Interviewer: The target is DNA-directed RNA polymerase subunit omega: MNQPSLDILMKKADSRYTLVVATAKRARQITAGESSKLKHISNKPVTIALHEIGNDLITYQRLKSSQNK

The starting minibinder is: SEENLSPGELIRRLRAVGLSDSTAQSMLNHPDISPSDVLDFVFALRELQRAGEPELYELYVEMIEKAIAEKDAEEAAKAAAAASH

Predicted starting complex, target first:
């Protein structure tokens, strides 16, 4: 199983809350038909969303420190 | 049907997808956590259960529980700071 580690995922956002919200919102977007570079690894939206965050592929990492600067 | 769910219904849905009662109550009592976020969490956990992804399900549950604990600590610190002004 190629799942990202918790430690890696926690470094991808300003806070753990931002991380978990971003994952859920991205999963809804993918379920609604939005594209993802990682759709080939799984057909399961939350799985795709977690891997996107672990691989720095989505914009939620900008929420860490710079979104309003 | 999901637009106007009561706090009690939101708690029931969170517990049904495996979050602890204390975490569910913290989510609904925290001023910066919206019902929309709660429904998003329920959606994601339900999808992980349906997908048969037990390792990712447990990881995401742990991430949520830690995130809520951090948010509660932030709220407590914010309240203490406001009281000193």
């Amino acid at each position: 199983m190629n799942q990202p580690s918790l430690d890696i995922l926690m470094k991808k956002a300003d806070s753990r809350y931002t991380l978990v919200v971003a994952t859920a919102k991205r999963a809804r977007q993918i379920t609604a038909g939005e594209s993802s570079k990682l759709k080939h690894i799984s057909n399961k939206p939350v799985t795709i969303a977690l891997h996107e965050i672990g691989n720095d592929l989505i914009t939620y990492q900008r929420l860490k420190s710079s979104q309003n600067k | 049907s999901e637009e106007n769910l009561s706090p009690g219904e939101l708690i029931r849905r969170l517990r049904a997808v495996g979050l602890s009662d204390s975490t569910a109550q913290s989510m609904l009592n925290h001023p910066d956590i919206s019902p929309s976020d709660v429904l998003d969490f329920v959606f994601a956990l339900r999808e992980l259960q349906r997908a048969g992804e037990p390792e990712l399900y447990e990881l995401y549950v742990e991430m949520i529980e830690k995130a809520i604990a951090e948010k509660d600590a932030e709220e407590a610190a914010k309240a203490a700071a406001a009281a000193s002004h």

Where do they meet?

Designer: Binder helices 3 and 4 cover a largely helical surface. The target offers hydrophobic residues, including Leu6, Leu9, Tyr17, Val20, Val21 and Leu50, alongside positively charged Arg16, Lys25, Arg28 and Lys44. All structures and binding effects here are computed, not measured.

Interviewer: Each mutant is compared with the parent sequence, the best design so far. What do Glu62Tyr and Ile64Val together do to binding?

Designer: The predicted effect is neutral, so neither is kept. In helix 4, Glu62 touches target Leu6, whereas tyrosine finds no lasting partner. Valine at 64, though smaller than isoleucine, still reaches target Val20.

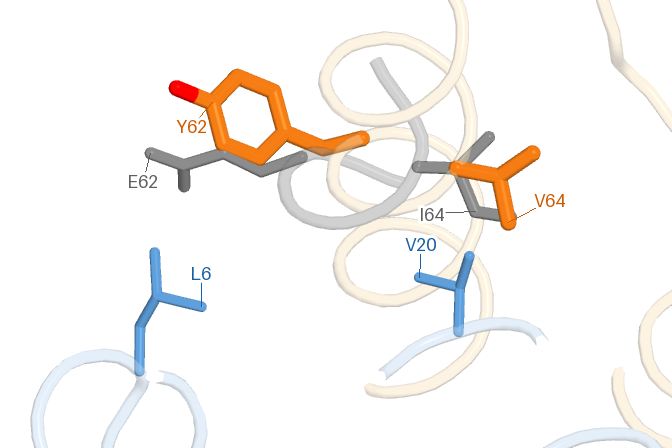
Glu62Tyr and Ile64Val near target Leu6 and Val20, with old side chains gray, new ones orange and target residues blue. Throughout, dashed lines are the polar contacts of just the one model drawn; the description keeps to bonds found in a majority of the models.

Interviewer: After Asp40Trp, how well does the binder bind?

Designer: Probably far less well. Asp40, in helix 3, forms salt bridges with target Lys25 and Arg28, while the mutant cannot be placed reliably. Tryptophan may be too bulky here.

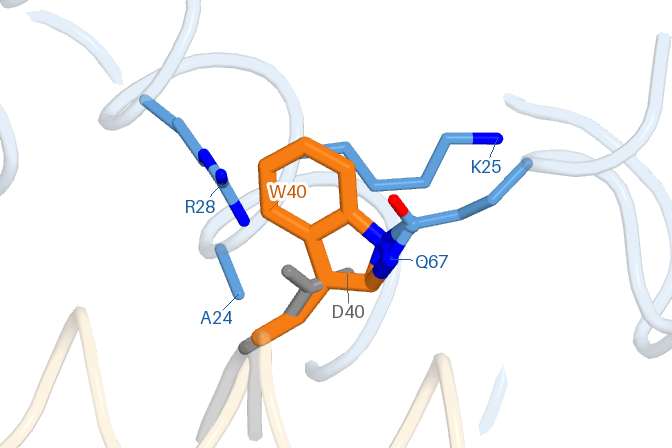
Asp40Trp beside target Ala24, Lys25 and Arg28.

Interviewer: Does it bind better with Ile68Met and Glu70Gln?

Designer: No, it is predicted to bind worse. In helix 4, Ile68 rests against target Tyr17 and Glu70 pairs with target Arg16. The mutant's position is uncertain, and either the altered packing or the missing charge could be responsible.

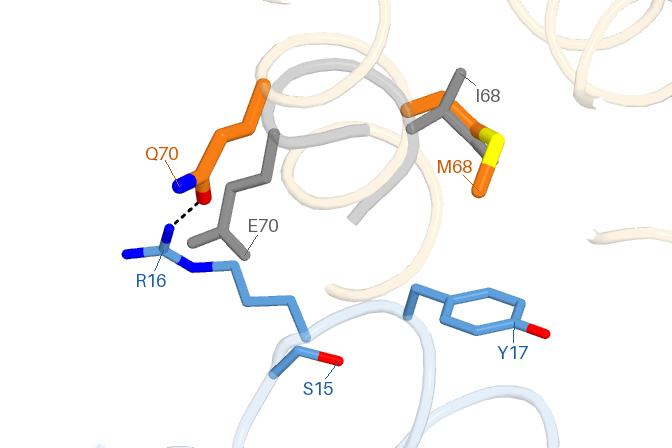
Ile68Met and Glu70Gln with target Arg16 and Tyr17.

Interviewer: Would you expect Asp40Glu to destabilise the complex?

Designer: Yes, it is likely destabilised, and no dependable arrangement emerges. Glutamate keeps the charge but adds a carbon, which suggests that negative charge alone is not enough beside target Lys25 and Arg28.

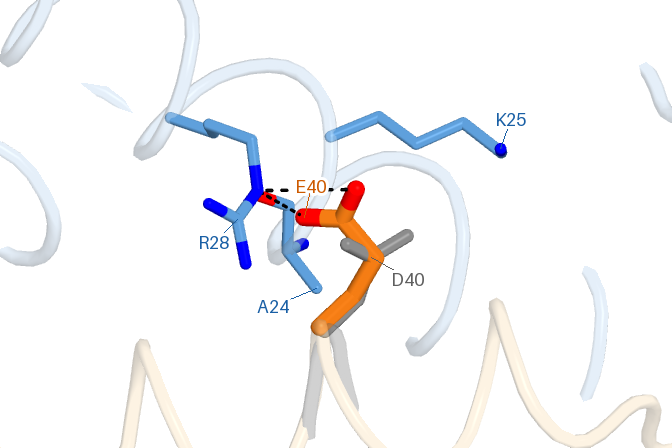
Asp40Glu near target Ala24, Lys25 and Arg28.

Interviewer: How would you characterise the effect of Phe41Leu?

Designer: Favourable: predicted binding improves. In helix 3, phenylalanine touches target Tyr17, Val20 and Val21, while leucine keeps only the valines. Binder Leu56 also loses target Thr47. The contacts alone don't explain the gain, though a smaller hydrophobic side chain may fit more comfortably. This mutant becomes the parent sequence.

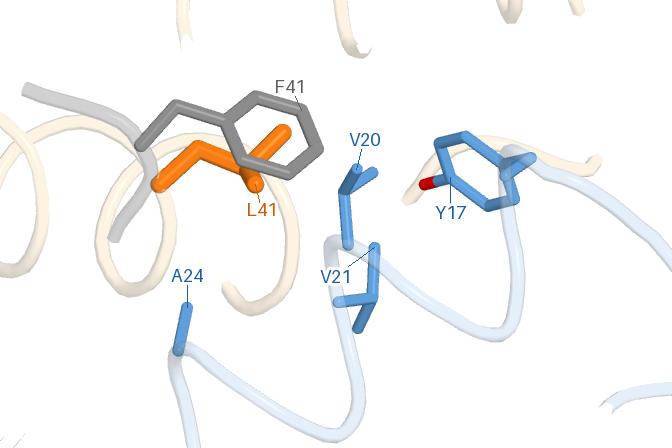
Phe41Leu among target Tyr17, Val20, Val21 and Ala24.

Interviewer: How does the binder fare after Asp40Lys?

Designer: It probably binds much more weakly. Aspartate lies against target Ala24 and Lys25 and pairs with Arg28; with lysine, no convincing complex forms in the prediction. Repulsion between positive charges is a plausible cause.

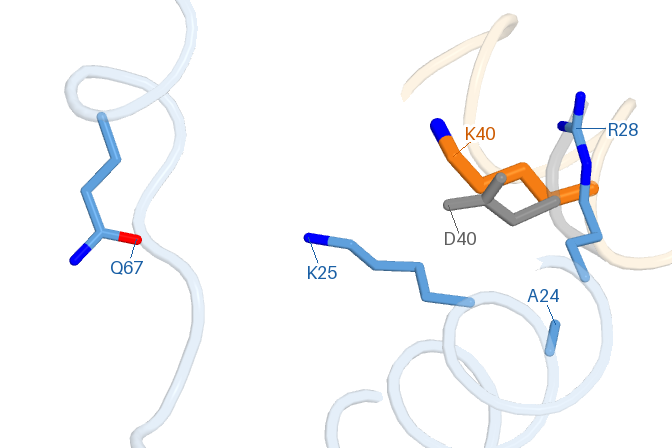
Asp40Lys alongside target Ala24, Lys25 and Arg28.

Interviewer: Is binding better with Leu59Trp?

Designer: Yes, it is predicted to be better. Leu59, in helix 4, only grazes target Gln3 and Leu6, whereas tryptophan reaches Met1, Leu9 and Leu50. Its broad ring seems to cover hydrophobic surface that leucine leaves open. Binder Leu56 also gains target Gln3, and binder Met63 gains target Arg16. The edit joins the parent sequence.

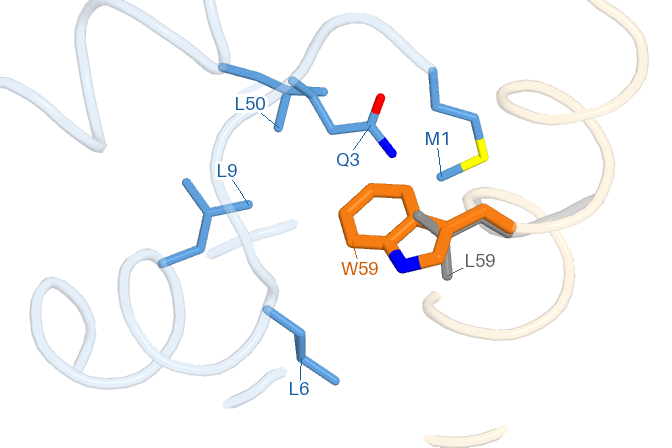
Leu59Trp with target Met1, Gln3, Leu6, Leu9 and Leu50.

Interviewer: Would Met63Phe destabilise the complex?

Designer: Yes, that is the prediction. Met63, in helix 4, nestles among target Leu6, Arg16, Leu19 and Val20. Phenylalanine keeps these and adds Met10, but binder Trp59 loses target Leu9 and binder Leu56 loses target Gln3. The rigid ring may displace neighbours that flexible methionine accommodates.

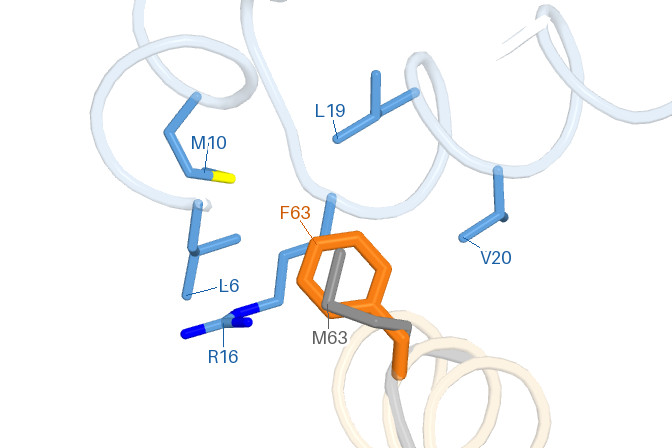
Met63Phe among target Leu6, Met10, Arg16, Leu19 and Val20.

Interviewer: What effect does Asp40Tyr have?

Designer: A neutral one: computed binding hardly changes. Tyrosine gives up the salt bridges but lies against target Ala24, Lys25 and Arg28, while binder Leu39 loses its backbone hydrogen bond to Arg28. Packing may compensate, so an acid appears not to be essential. The parent sequence keeps aspartate.

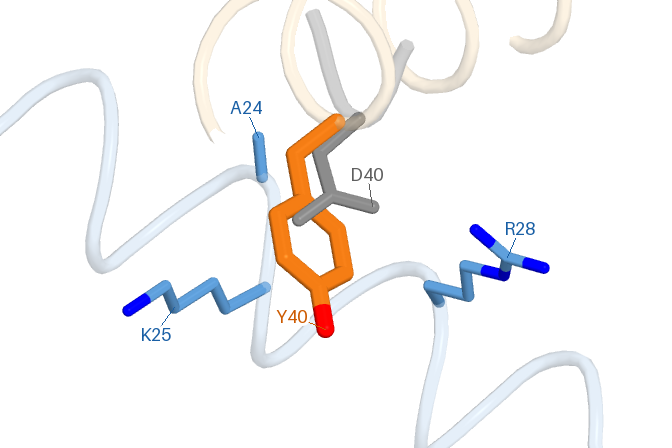
Asp40Tyr next to target Ala24, Lys25 and Arg28.

Interviewer: After Leu39Glu, how well does it bind?

Designer: Probably about as well as before, so the edit is dropped. Both residues at this helix 3 position hydrogen-bond to target Arg28 through the backbone, which may be why the added charge matters little.

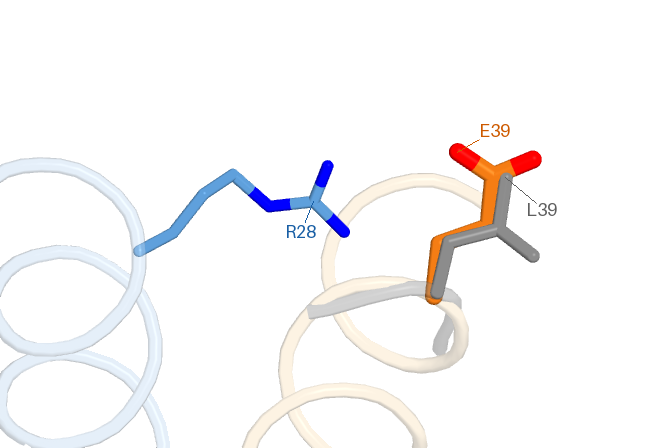
Leu39Glu beside target Arg28.

Interviewer: Does Leu41Arg make it bind better?

Designer: No, predicted binding is far worse. Leucine sits against target Val20 and Val21, and the mutant has no trustworthy placement. Burying a long, charged side chain against those valines is presumably costly.

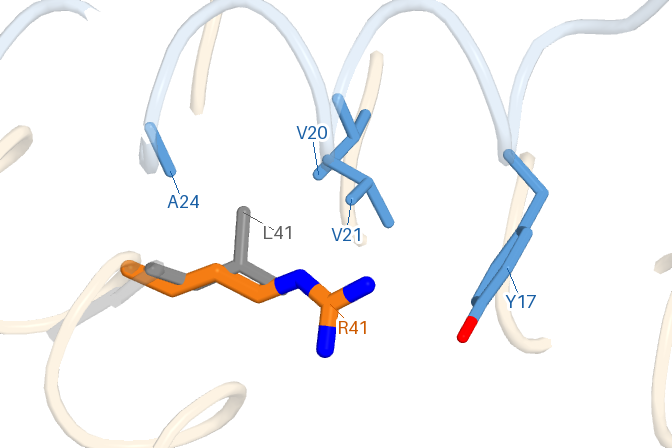
Leu41Arg near target Tyr17, Val20, Val21 and Ala24.

Interviewer: Do you expect Ala67Gln to make the complex less stable?

Designer: Yes, it is likely less stable. Ala67, in helix 4, fits against target Arg16 and Tyr17; glutamine retains only Tyr17. Binder Phe43 and Trp59 find new contacts, but Asp37, Leu39 and Trp59 lose interactions with target Tyr17, Arg28 and Leu9, respectively. The longer side chain may shift the binder.

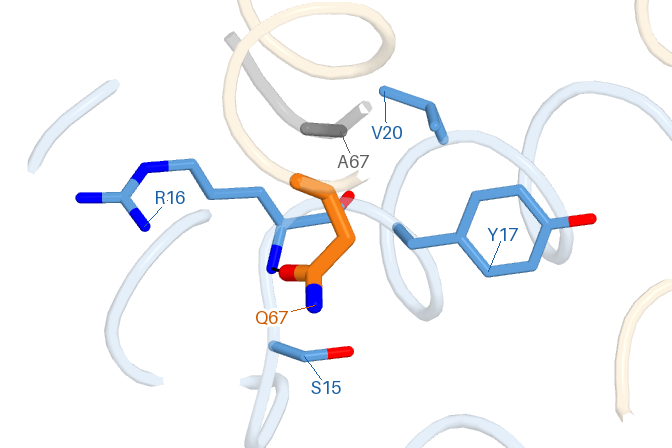
Ala67Gln with target Arg16, Tyr17 and Val20.

Interviewer: How does Glu55Arg affect binding?

Designer: Modelled binding is essentially unaltered, and the parent sequence stands. Either side chain in helix 4 touches target Met1, although binder Leu56 loses target Gln3. Charge seems unimportant here.

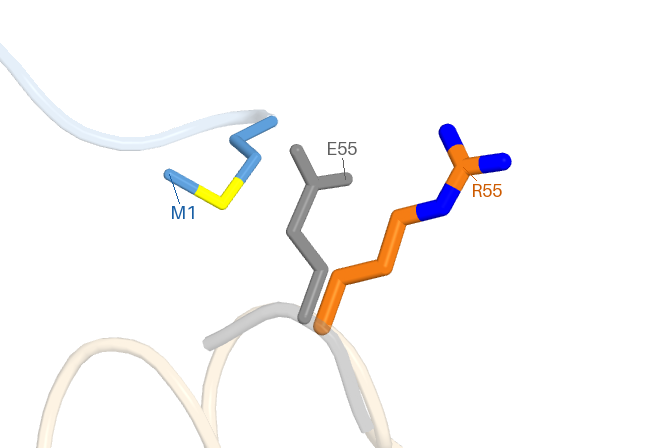
Glu55Arg beside target Met1.

Interviewer: How well does it bind with Phe43Leu and Glu53Asp?

Designer: Probably much as before. At 43, in helix 3, leucine keeps target Arg28 but loses Thr31. In the loop, Asp53 adds a salt bridge to the existing contact with target Lys44. Target Arg28 gains packing from binder Asp40 and loses its bond to binder Leu39. These changes may cancel, and neither edit is kept.

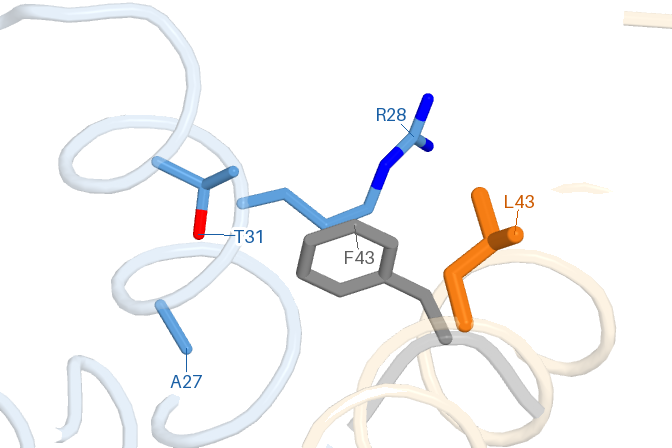
Phe43Leu near target Ala27, Arg28 and Thr31.

Interviewer: Does the binder do better with Ala67Met?

Designer: No, it is expected to bind worse. Methionine keeps target Arg16 and Tyr17, and binder Trp59 gains target Leu6 and Leu19. However, binder Asp37, Leu39 and Leu41 lose interactions with target Tyr17, Arg28 and Val21, respectively. As with glutamine, extra bulk may unsettle helix 3.

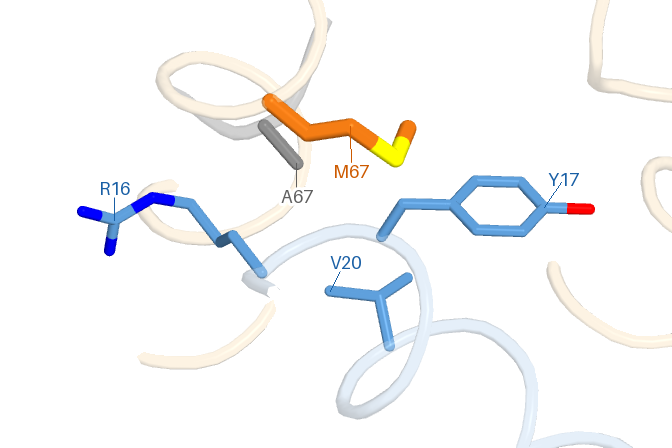
Ala67Met alongside target Arg16, Tyr17 and Val20.

Interviewer: Would Leu39Gly with Glu53Gln destabilise the complex?

Designer: No, it is likely stabilised. Gln53 stays against target Lys44 and adds a hydrogen bond to Thr47. Gly39 loses the backbone bond and only brushes target Arg28, which now forms a salt bridge with binder Glu2. Binder Glu47 gains target Pro45 and Val46, while binder Leu56 loses target Gln3. Neither edit can be credited alone, and both enter the parent sequence.

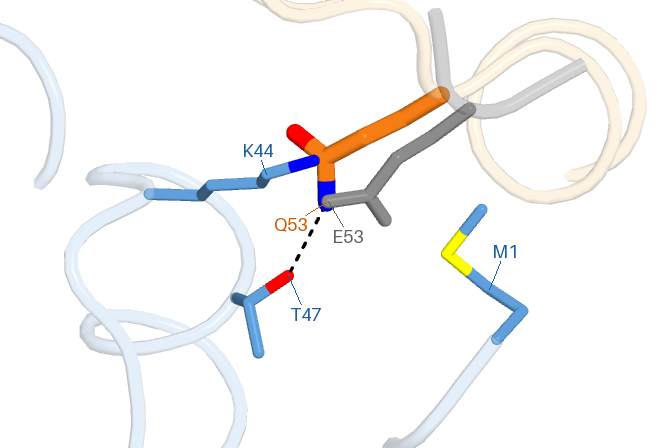
Glu53Gln with target Met1, Lys44 and Thr47.

Interviewer: What is the effect of Asp37Thr?

Designer: Neutral: predicted binding stays about the same, so aspartate remains. Asp37, in helix 3, hydrogen-bonds to target Tyr17 and touches both it and Val21. Threonine keeps only Val21, which binder Leu41 now loses. The hydrogen bond appears dispensable.

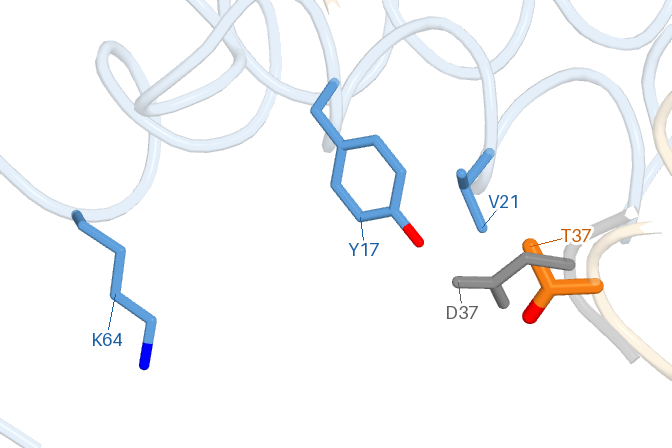
Asp37Thr near target Tyr17 and Val21.

Interviewer: Which design is best overall?

Designer: The one carrying Leu39Gly, Phe41Leu, Glu53Gln and Leu59Trp. Its interface is confidently modelled, and it is predicted to bind far better than the start: SEENLSPGELIRRLRAVGLSDSTAQSMLNHPDISPSDVGDLVFALRELQRAGQPELYEWYVEMIEKAIAEKDAEEAAKAAAAASH

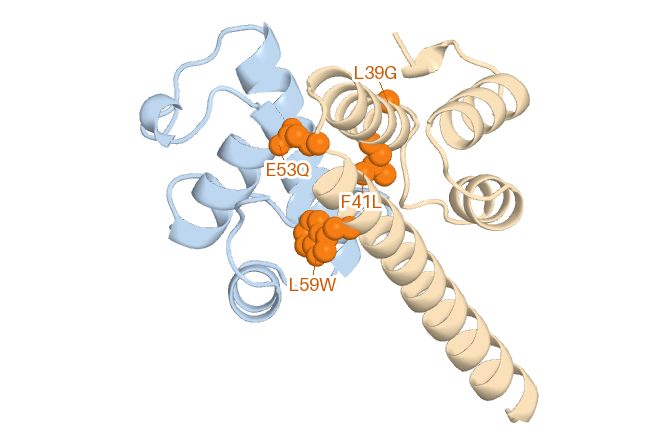
The final complex, with the target pale blue, the binder pale orange and side chains that differ from the start as orange spheres.

Interviewer: What does this target want from a binder?

Designer: The predictions favour hydrophobic side chains sized to their sites: leucine at 41 against target Val20 and Val21, tryptophan at 59 over target Leu9 and Leu50, flexible methionine at 63 and small alanine at 67. Binder Tyr60, never varied, adds packing and hydrogen bonds to the target's backbone.

Around that core, they favour aspartate at 40 beside target Lys25 and Arg28, with tyrosine tolerated, and Gly39 together with Gln53. They also favour keeping the Ile68 and Glu70 pair against target Tyr17 and Arg16. They disfavour arginine at 41, lysine, tryptophan or glutamate at 40, phenylalanine at 63 and longer side chains at 67, even where an edit brings new contacts.